Interviewer: The target is the copper chaperone PCu(A)C from Pseudomonadota, possibly a single domain of it: MRTSFFAAAALLAVSAFAQAHEYNAGQLHIEHPWALALPPTSPNGAAYFVVQNHGKENDTLLGADTPRAASAEVHEHVHKNGMMSMQKVDSVDVAPGKDLRFAPGGYHLMLMGLKQPLVAGERFPLTLHFRKAGDVPVEIVVESKAPAEQGGHEQHGH

The starting design is a minibinder of 66 residues: DAAGRIRNPRIRRAAREWLAMLRERPEARDALEDNAWVTIHTSASREDQRAFERAVEEVEEALRRQ

Modelled complex:
Amino acid sequence: MRTSFFAAAALLAVSAFAQAHEYNAGQLHIEHPWALALPPTSPNGAAYFVVQNHGKENDTLLGADTPRAASAEVHEHVHKNGMMSMQKVDSVDVAPGKDLRFAPGGYHLMLMGLKQPLVAGERFPLTLHFRKAGDVPVEIVVESKAPAEQGGHEQHGH
Amino acid sequence: DAAGRIRNPRIRRAAREWLAMLRERPEARDALEDNAWVTIHTSASREDQRAFERAVEEVEEALRRQ
Repeated sequence: MRTSFFAAAALLAVSAFAQAHEYNAGQLHIEHPWALALPPTSPNGAAYFVVQNHGKENDTLLGADTPRAASAEVHEHVHKNGMMSMQKVDSVDVAPGKDLRFAPGGYHLMLMGLKQPLVAGERFPLTLHFRKAGDVPVEIVVESKAPAEQGGHEQHGH
Repeated sequence: DAAGRIRNPRIRRAAREWLAMLRERPEARDALEDNAWVTIHTSASREDQRAFERAVEEVEEALRRQ
């Protein structure tokens, strides 16, 4: 059984957000982190979420990590004239009063070197690293299909 | 089948799985692309990249006819 430093960090947020799949971290609100289930042969995956900045100051997403993958990187998916390219992004600002959306076909959190296949219904921990809010542990829910509008899940809001 | 021209057998198998997911859930195309497309593409030879791109075009064209 593996003891991970992530378990210690999780004590901050896990008890606060129990089952809503929404997370508050300082001025930030994080909605519904999810990943798409993939065939067992896929060595990488992608995770998506929305970060809302309800504060008056900018914050910056610096990166992420998870025990489920060797590394996690922010990538931006760019389409141009029949060509597809993805670019690693070192950091992404989330301005006051704005949303930072990680959604299919745009920004996504690339999970490199998956330790296990992503199977629908599973949940796994992932920590987001923000400049001001700090380390924010969340739970990724693996879904069998991309949500049409996120989730018909409910209580967002506050 | 659409992926039959892919020469590397591991890439061909992965492409077949990806294309099957696309046929079953065409609305998830963007998420499938973020996940498996890049993995298949970056692991493939240039020839197999082109074969995979052609296979995707064929499946998408067939879906548009439905």

What does the site look like?

Designer: The target's strands supply nonpolar side chains, including Leu36, Met84, Met86, Met110 and Met112, alongside Asn44, Tyr48, His75, His77 and His108. Its loops add the stretch from Ala37 to Pro43, plus Pro104, Gly105, Ser144 and Lys145. All structures and outcomes here are computed, with no experiment behind them.

Interviewer: What comes of changing the binder's arginine 25 to tyrosine and asparagine 35 to phenylalanine?

Designer: The mutant comes out behind in the prediction. Position 25 lies in a loop and position 35 in the second helix. Neither the start nor the mutant can be placed reliably on the target, so contacts cannot explain the result.

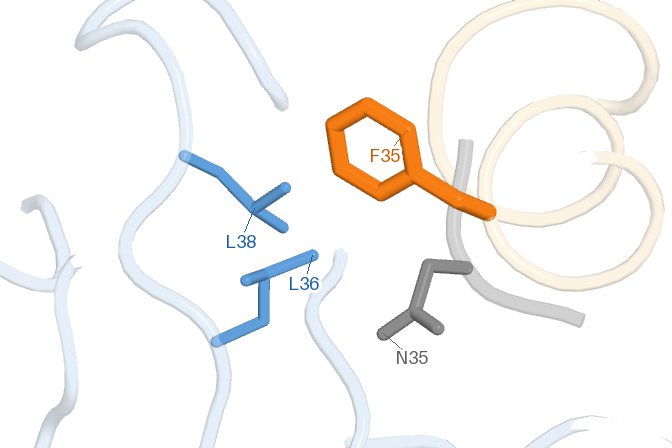
Asparagine 35 to phenylalanine near target Leu36 and Leu38, with the old binder laid onto the new pose, the old side chain gray, the new one orange and target residues blue. The close-ups each come from a single predicted structure, whose polar contacts are dashed; the description keeps to bonds found in a majority of the models.

Interviewer: And arginine 25 to lysine with aspartate 34 to lysine?

Designer: Predicted binding is reduced relative to the start. The loop keeps its positive charge while position 34, in the second helix, turns from negative to positive. The binding mode remains uncertain.

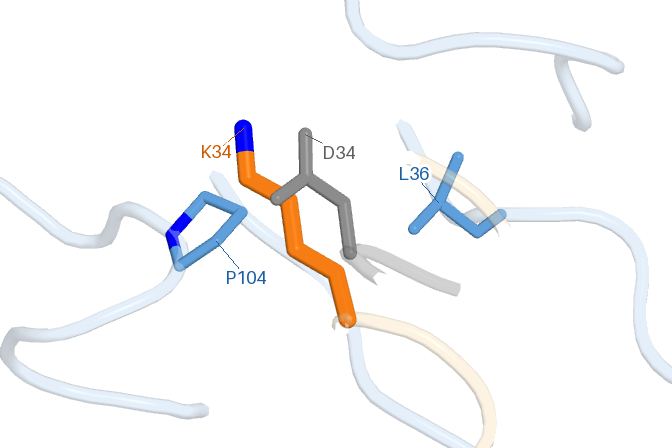
Aspartate 34 to lysine near target Leu36 and Pro104, with the old binder laid onto the new pose.

Interviewer: What about aspartate 34 to glutamate alone?

Designer: It is computed to be unfavorable. The acid group reaches one carbon farther, but without a dependable pose I cannot say what it meets.

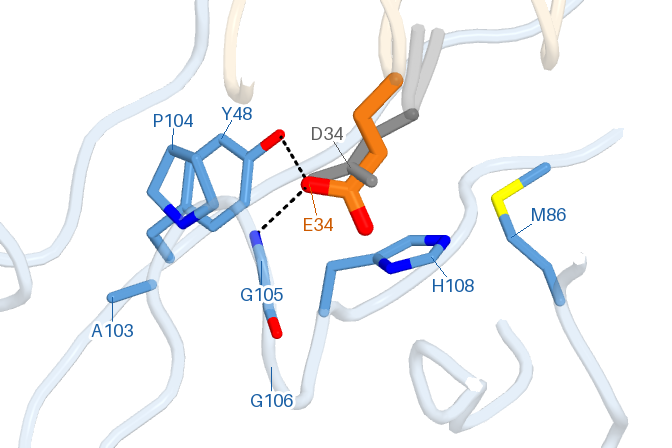
Aspartate 34 to glutamate among target Tyr48, Met86, Pro104 and His108.

Interviewer: How does glutamate 33 to phenylalanine fare?

Designer: It is predicted to be neutral. The new ring, on the second helix, rests against target Met84. Aromatic rings generally pair well with methionine, but this contact brings no clear gain, so the start remains the working design.

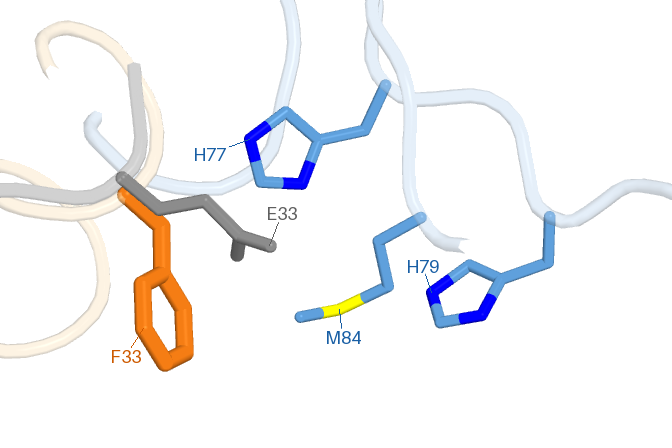
Glutamate 33 to phenylalanine beside target His77, His79 and Met84.

Interviewer: And asparagine 35 to tryptophan?

Designer: That mutant is inferior by the score. A small amide becomes the bulkiest side chain available, and the complex is still too uncertain to interpret.

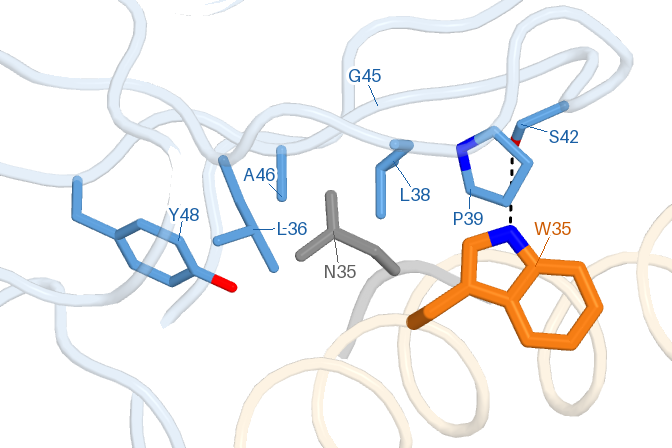
Asparagine 35 to tryptophan near target Leu36, Leu38, Gly45 and Tyr48.

Interviewer: What happens with glutamate 17 to asparagine plus aspartate 34 to glutamine?

Designer: The pair is predicted to be deleterious. The first and second helices each lose a negative charge, but there is no trustworthy pose, and the two effects cannot be separated.

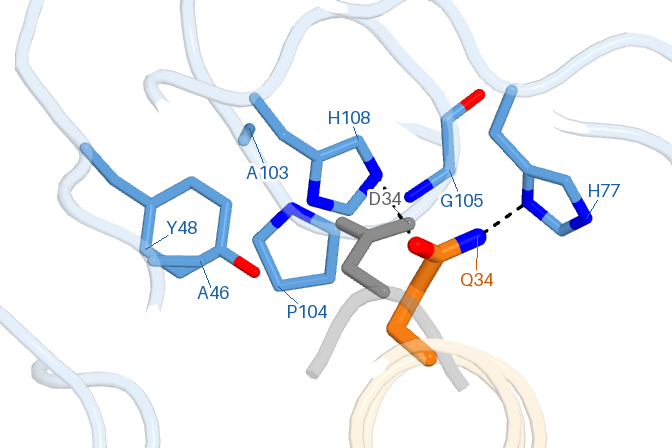
Aspartate 34 to glutamine among target Tyr48, His77, Gly105 and His108.

Interviewer: What about alanine 31 to leucine?

Designer: It comes out behind the start in the prediction. Leucine adds nonpolar bulk to the second helix without settling the binder's placement, so the cause is unclear.

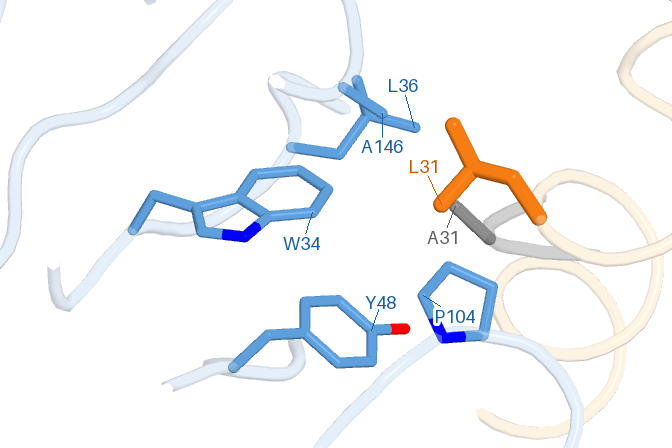
Alanine 31 to leucine near target Trp34, Leu36, Tyr48 and Pro104.

Interviewer: And arginine 25 to glutamine with valine 38 to phenylalanine?

Designer: Predicted binding is improved, and this becomes the working design, now with a well-defined pose. Binder Phe38, on the second helix, lies against target Asn44, His75, Met86, Met110 and Met112. Flexible methionines can mold around a ring, which plausibly reaches farther into this patch than valine could. Binder Gln25 hydrogen bonds to the target backbone at Ser144 and Ala146 and touches Lys145, whose charge might repel an arginine. Either mutation, or both, could account for the gain.

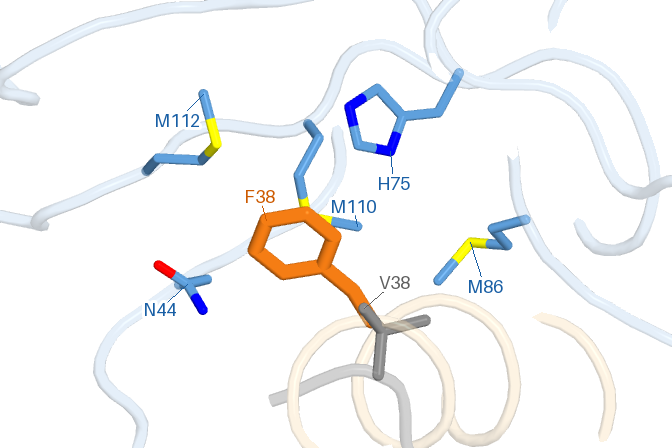
Valine 38 to phenylalanine among target Asn44, His75, Met86, Met110 and Met112.

Interviewer: On that background, what does aspartate 34 to glutamate do?

Designer: Predicted binding is essentially unchanged, so aspartate stays. Binder Asp34 hydrogen bonds to target Tyr48, His77 and the Gly105 backbone, and leans on His108. Glutamate keeps those bonds and adds packing against target His77, Met86 and Pro104, but binder Phe38 loses touch with Met86. The changes may cancel.

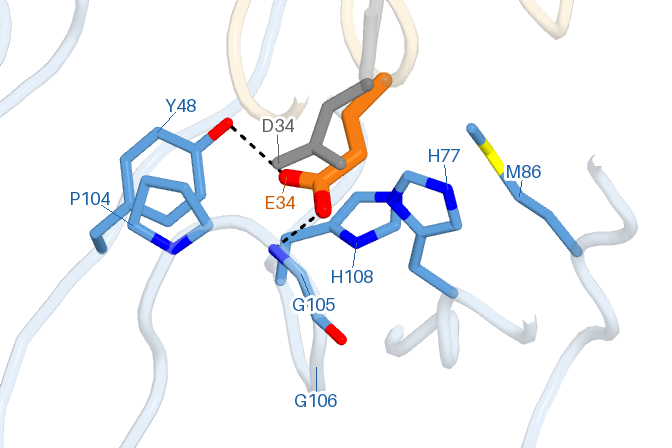
Aspartate 34 to glutamate with target Tyr48, His77, Met86, Gly105 and His108.

Interviewer: How about alanine 31 to methionine?

Designer: It is computed to be unfavorable. Binder Ala31 sits against target Tyr48 and Pro104, whereas with methionine the pose becomes unreliable. Given the leucine result too, I infer that there is little room here.

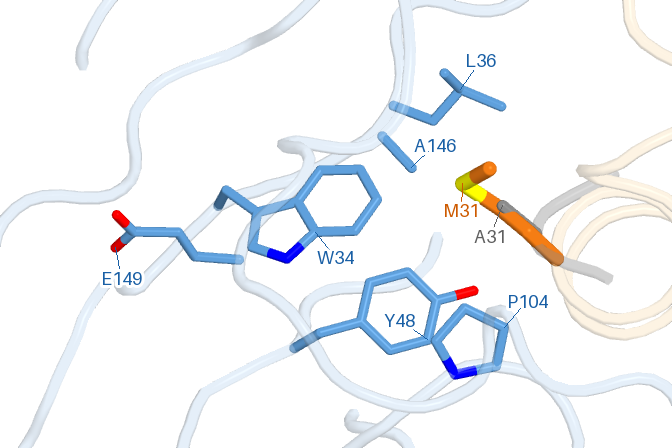
Alanine 31 to methionine near target Trp34, Leu36, Tyr48 and Pro104.

Interviewer: And asparagine 35 to valine?

Designer: This mutant comes out ahead in the prediction and is carried forward. Asparagine touches target Leu38 and Gly45; valine keeps both and adds Asn44 and Ala46. Binder Thr39 also gains a hydrogen bond to target Asn44. A compact nonpolar group seems to suit this close approach to the strand, where the earlier phenylalanine and tryptophan may be too large.

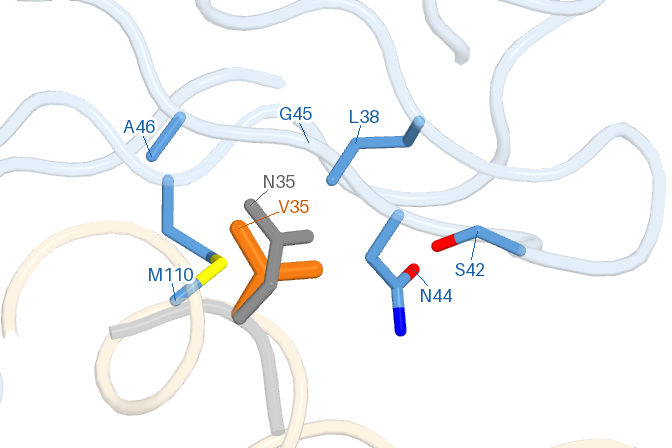
Asparagine 35 to valine beside target Leu38, Asn44, Gly45 and Ala46.

Interviewer: What does glutamine 25 to leucine do?

Designer: It is predicted to be neutral, and glutamine stays. Leucine cannot make the side-chain hydrogen bonds to the target backbone at Ser144 and Ala146, loses Lys145, and only grazes Ser144. Elsewhere, binder Arg13, Trp18 and Met21 pick up contacts with target Thr41, Ser42 and Leu36, respectively, which may compensate.

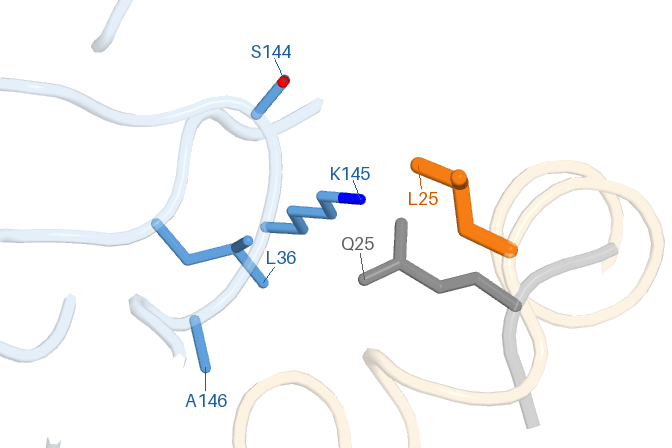
Glutamine 25 to leucine near target Leu36, Ser144, Lys145 and Ala146.

Interviewer: What about aspartate 34 to isoleucine with threonine 39 to tyrosine?

Designer: Predicted binding is greatly reduced, and the binder no longer has a clear placement. Isoleucine cannot reproduce the aspartate's hydrogen bonds to target Tyr48, His77 and Gly105. Farther along the second helix, tyrosine may be too large where threonine touches target Pro43 and bonds to Asn44. Either could be responsible.

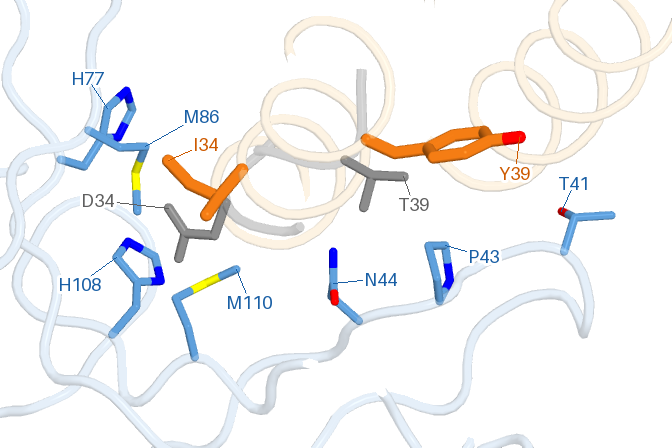
Aspartate 34 to isoleucine and threonine 39 to tyrosine near target Pro43, Asn44, His77 and His108.

Interviewer: And glutamate 17 to lysine with aspartate 34 to tyrosine?

Designer: That pair comes out far behind in the prediction, with no dependable pose. In the working design, Glu17 rests on target Pro39 and hydrogen bonds to Thr41. Lysine replaces that acceptor with a donor of opposite charge, while tyrosine puts a bulky ring into the polar network around binder position 34. Both are plausible costs.

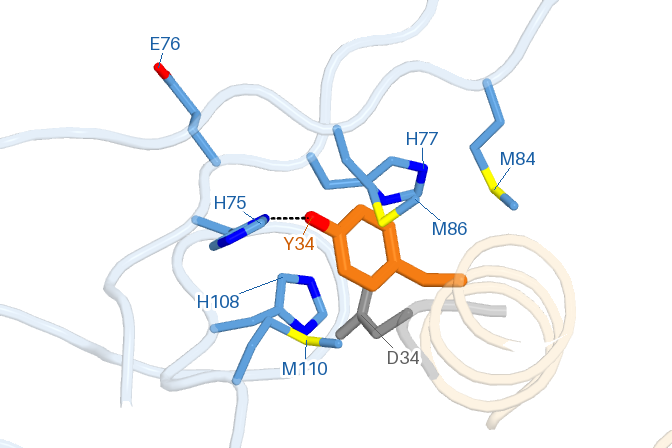
Aspartate 34 to tyrosine among target His75, His77, Met84, Met86 and His108.

Interviewer: How does alanine 14 to arginine fare?

Designer: It is predicted to be beneficial and joins the working design. Alanine, on the first helix, scarcely reaches target Thr41. The longer arginine hydrogen bonds to that residue's backbone and lies along both Thr41 and Pro43, so reach probably matters. Binder Met21 also gains contact with target Leu36.

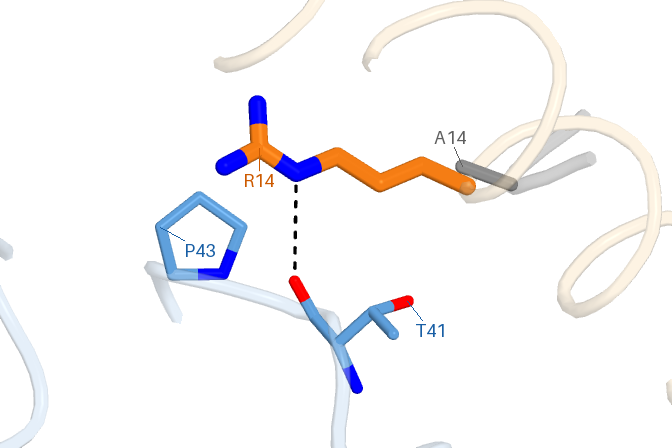
Alanine 14 to arginine beside target Thr41 and Pro43.

Interviewer: What about glutamine 25 to asparagine with aspartate 34 to glutamate?

Designer: The mutant is inferior by the score. The shorter asparagine loses target Lys145 and the backbone bond to Ala146, merely brushing Ser144. Glutamate keeps the aspartate's bonds and adds one to target His108, but again contacts Met86 while binder Phe38 loses it. Extra hydrogen bonds evidently guarantee nothing, though neither mutation can be singled out.

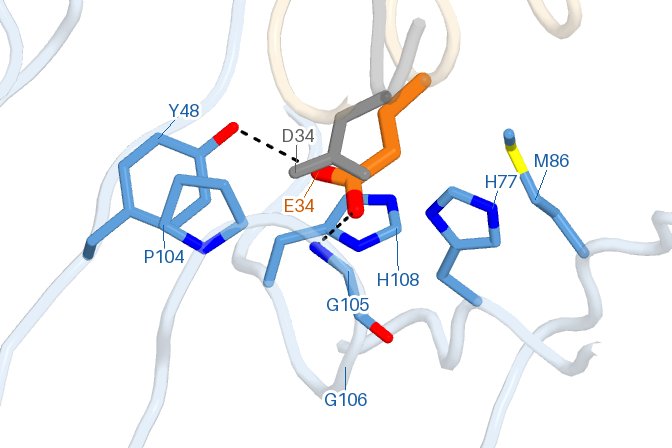
Aspartate 34 to glutamate among target Tyr48, His77, Met86, Pro104 and His108.

Interviewer: And tryptophan 18 to tyrosine with glutamate 33 to leucine?

Designer: Together they are computed to be favorable, and both are kept. On the first helix, Tyr18 preserves the tryptophan's contact with target Pro39 and adds packing and a hydrogen bond to Ser42. Binder Leu33 gives up the glutamate's contacts with target His77 and Met84 and finds no consistent partner. Binder Ala28 gains target Leu36, while Arg14 loses its packing against target Thr41 and Gln25 its bond to target Ala146. The tyrosine's new bond is an appealing explanation, but no mutant isolates it.

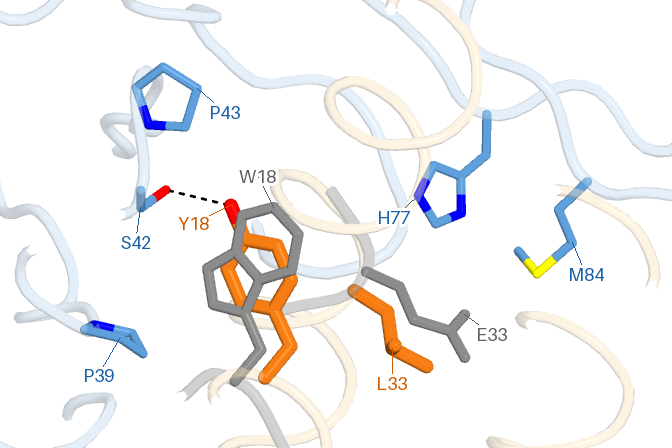
Tryptophan 18 to tyrosine and glutamate 33 to leucine with target Pro39, Ser42, His77 and Met84.

Interviewer: What does phenylalanine 38 to tyrosine do?

Designer: Predicted binding is about the same, so phenylalanine stays. Both rings meet target Asn44, His75, Met86, Met110 and Met112. The hydroxyl adds no hydrogen bond to the target, suggesting that the ring does the work.

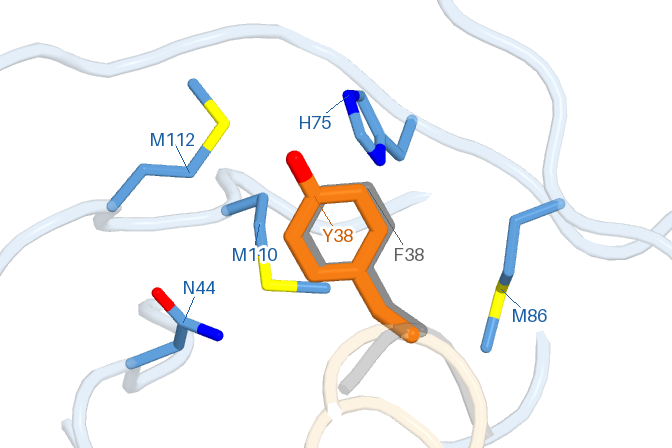
Phenylalanine 38 to tyrosine among target Asn44, His75, Met86, Met110 and Met112.

Interviewer: And tyrosine 18 to glutamine with threonine 39 to glutamine?

Designer: They are predicted to be strongly deleterious. Binder Gln18 loses the ring's hold on target Pro39 and Ser42, and Gln39 only skims target Pro43 and Asn44, without the threonine's hydrogen bond. Binder Glu17 also stops packing against target Pro39 and Thr41, and target Leu36 trades binder Met21 for Leu32. The first helix appears to loosen, although each mutation's share is unknown.

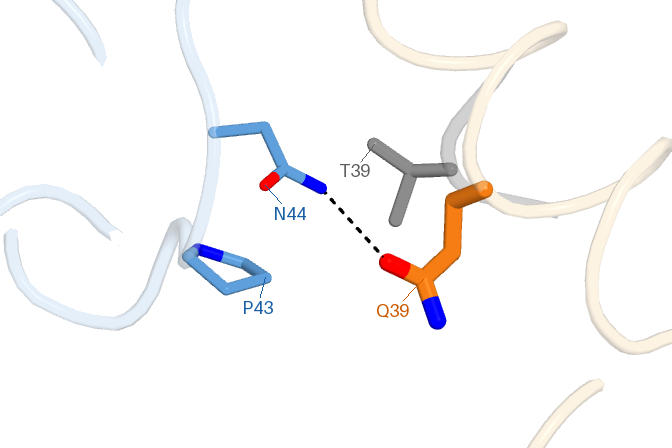
Threonine 39 to glutamine beside target Pro43 and Asn44.

Interviewer: Which design is best overall?

Designer: The working design carrying Arg14, Tyr18, Gln25, Leu33, Val35 and Phe38 is far superior to the start by the score, and its interface is predicted with confidence. Its sequence is: DAAGRIRNPRIRRRAREYLAMLREQPEARDALLDVAWFTIHTSASREDQRAFERAVEEVEEALRRQ

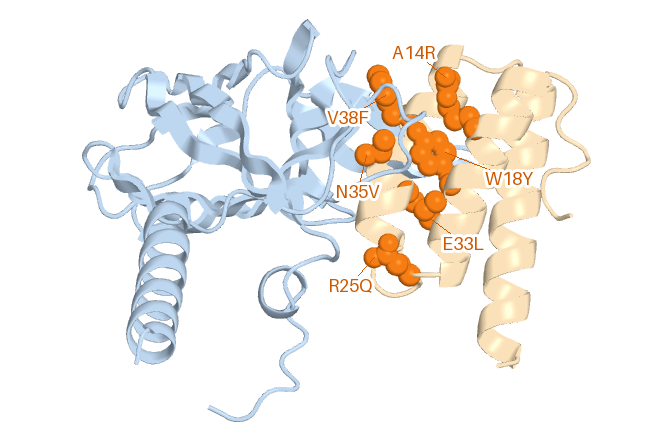
The whole final complex, with the target pale blue, the binder pale orange and side chains that differ from the start as orange spheres.

Interviewer: What does this target want from a binder?

Designer: On the binder's second helix, the predictions favor an aromatic ring at 38 against the target's methionines and a compact nonpolar residue at 35 against target Leu38, Gly45 and Ala46. They favor aspartate at 34 for bonding to target Tyr48, His77 and Gly105, with glutamate at best neutral. Alanine suits 31, and threonine appears to suit 39. Binder Asp30 and Trp37, neither varied here, cover the target's Pro104 loop and its Met84 and Met86, respectively.

On the first helix, they favor side chains that both pack and hydrogen bond along the target loop from Pro39 to Pro43: arginine at 14, glutamate at 17 and tyrosine at 18, with Met21 supplying nonpolar contact nearby. Positions 25 and 33 look more tolerant.

The predictions argue against bulk at 31 and large rings at 35. Less certainly, because the evidence comes from paired mutations, they also argue against removing the acids at 17 and 34, losing the ring at 18, or enlarging the side chain at 39.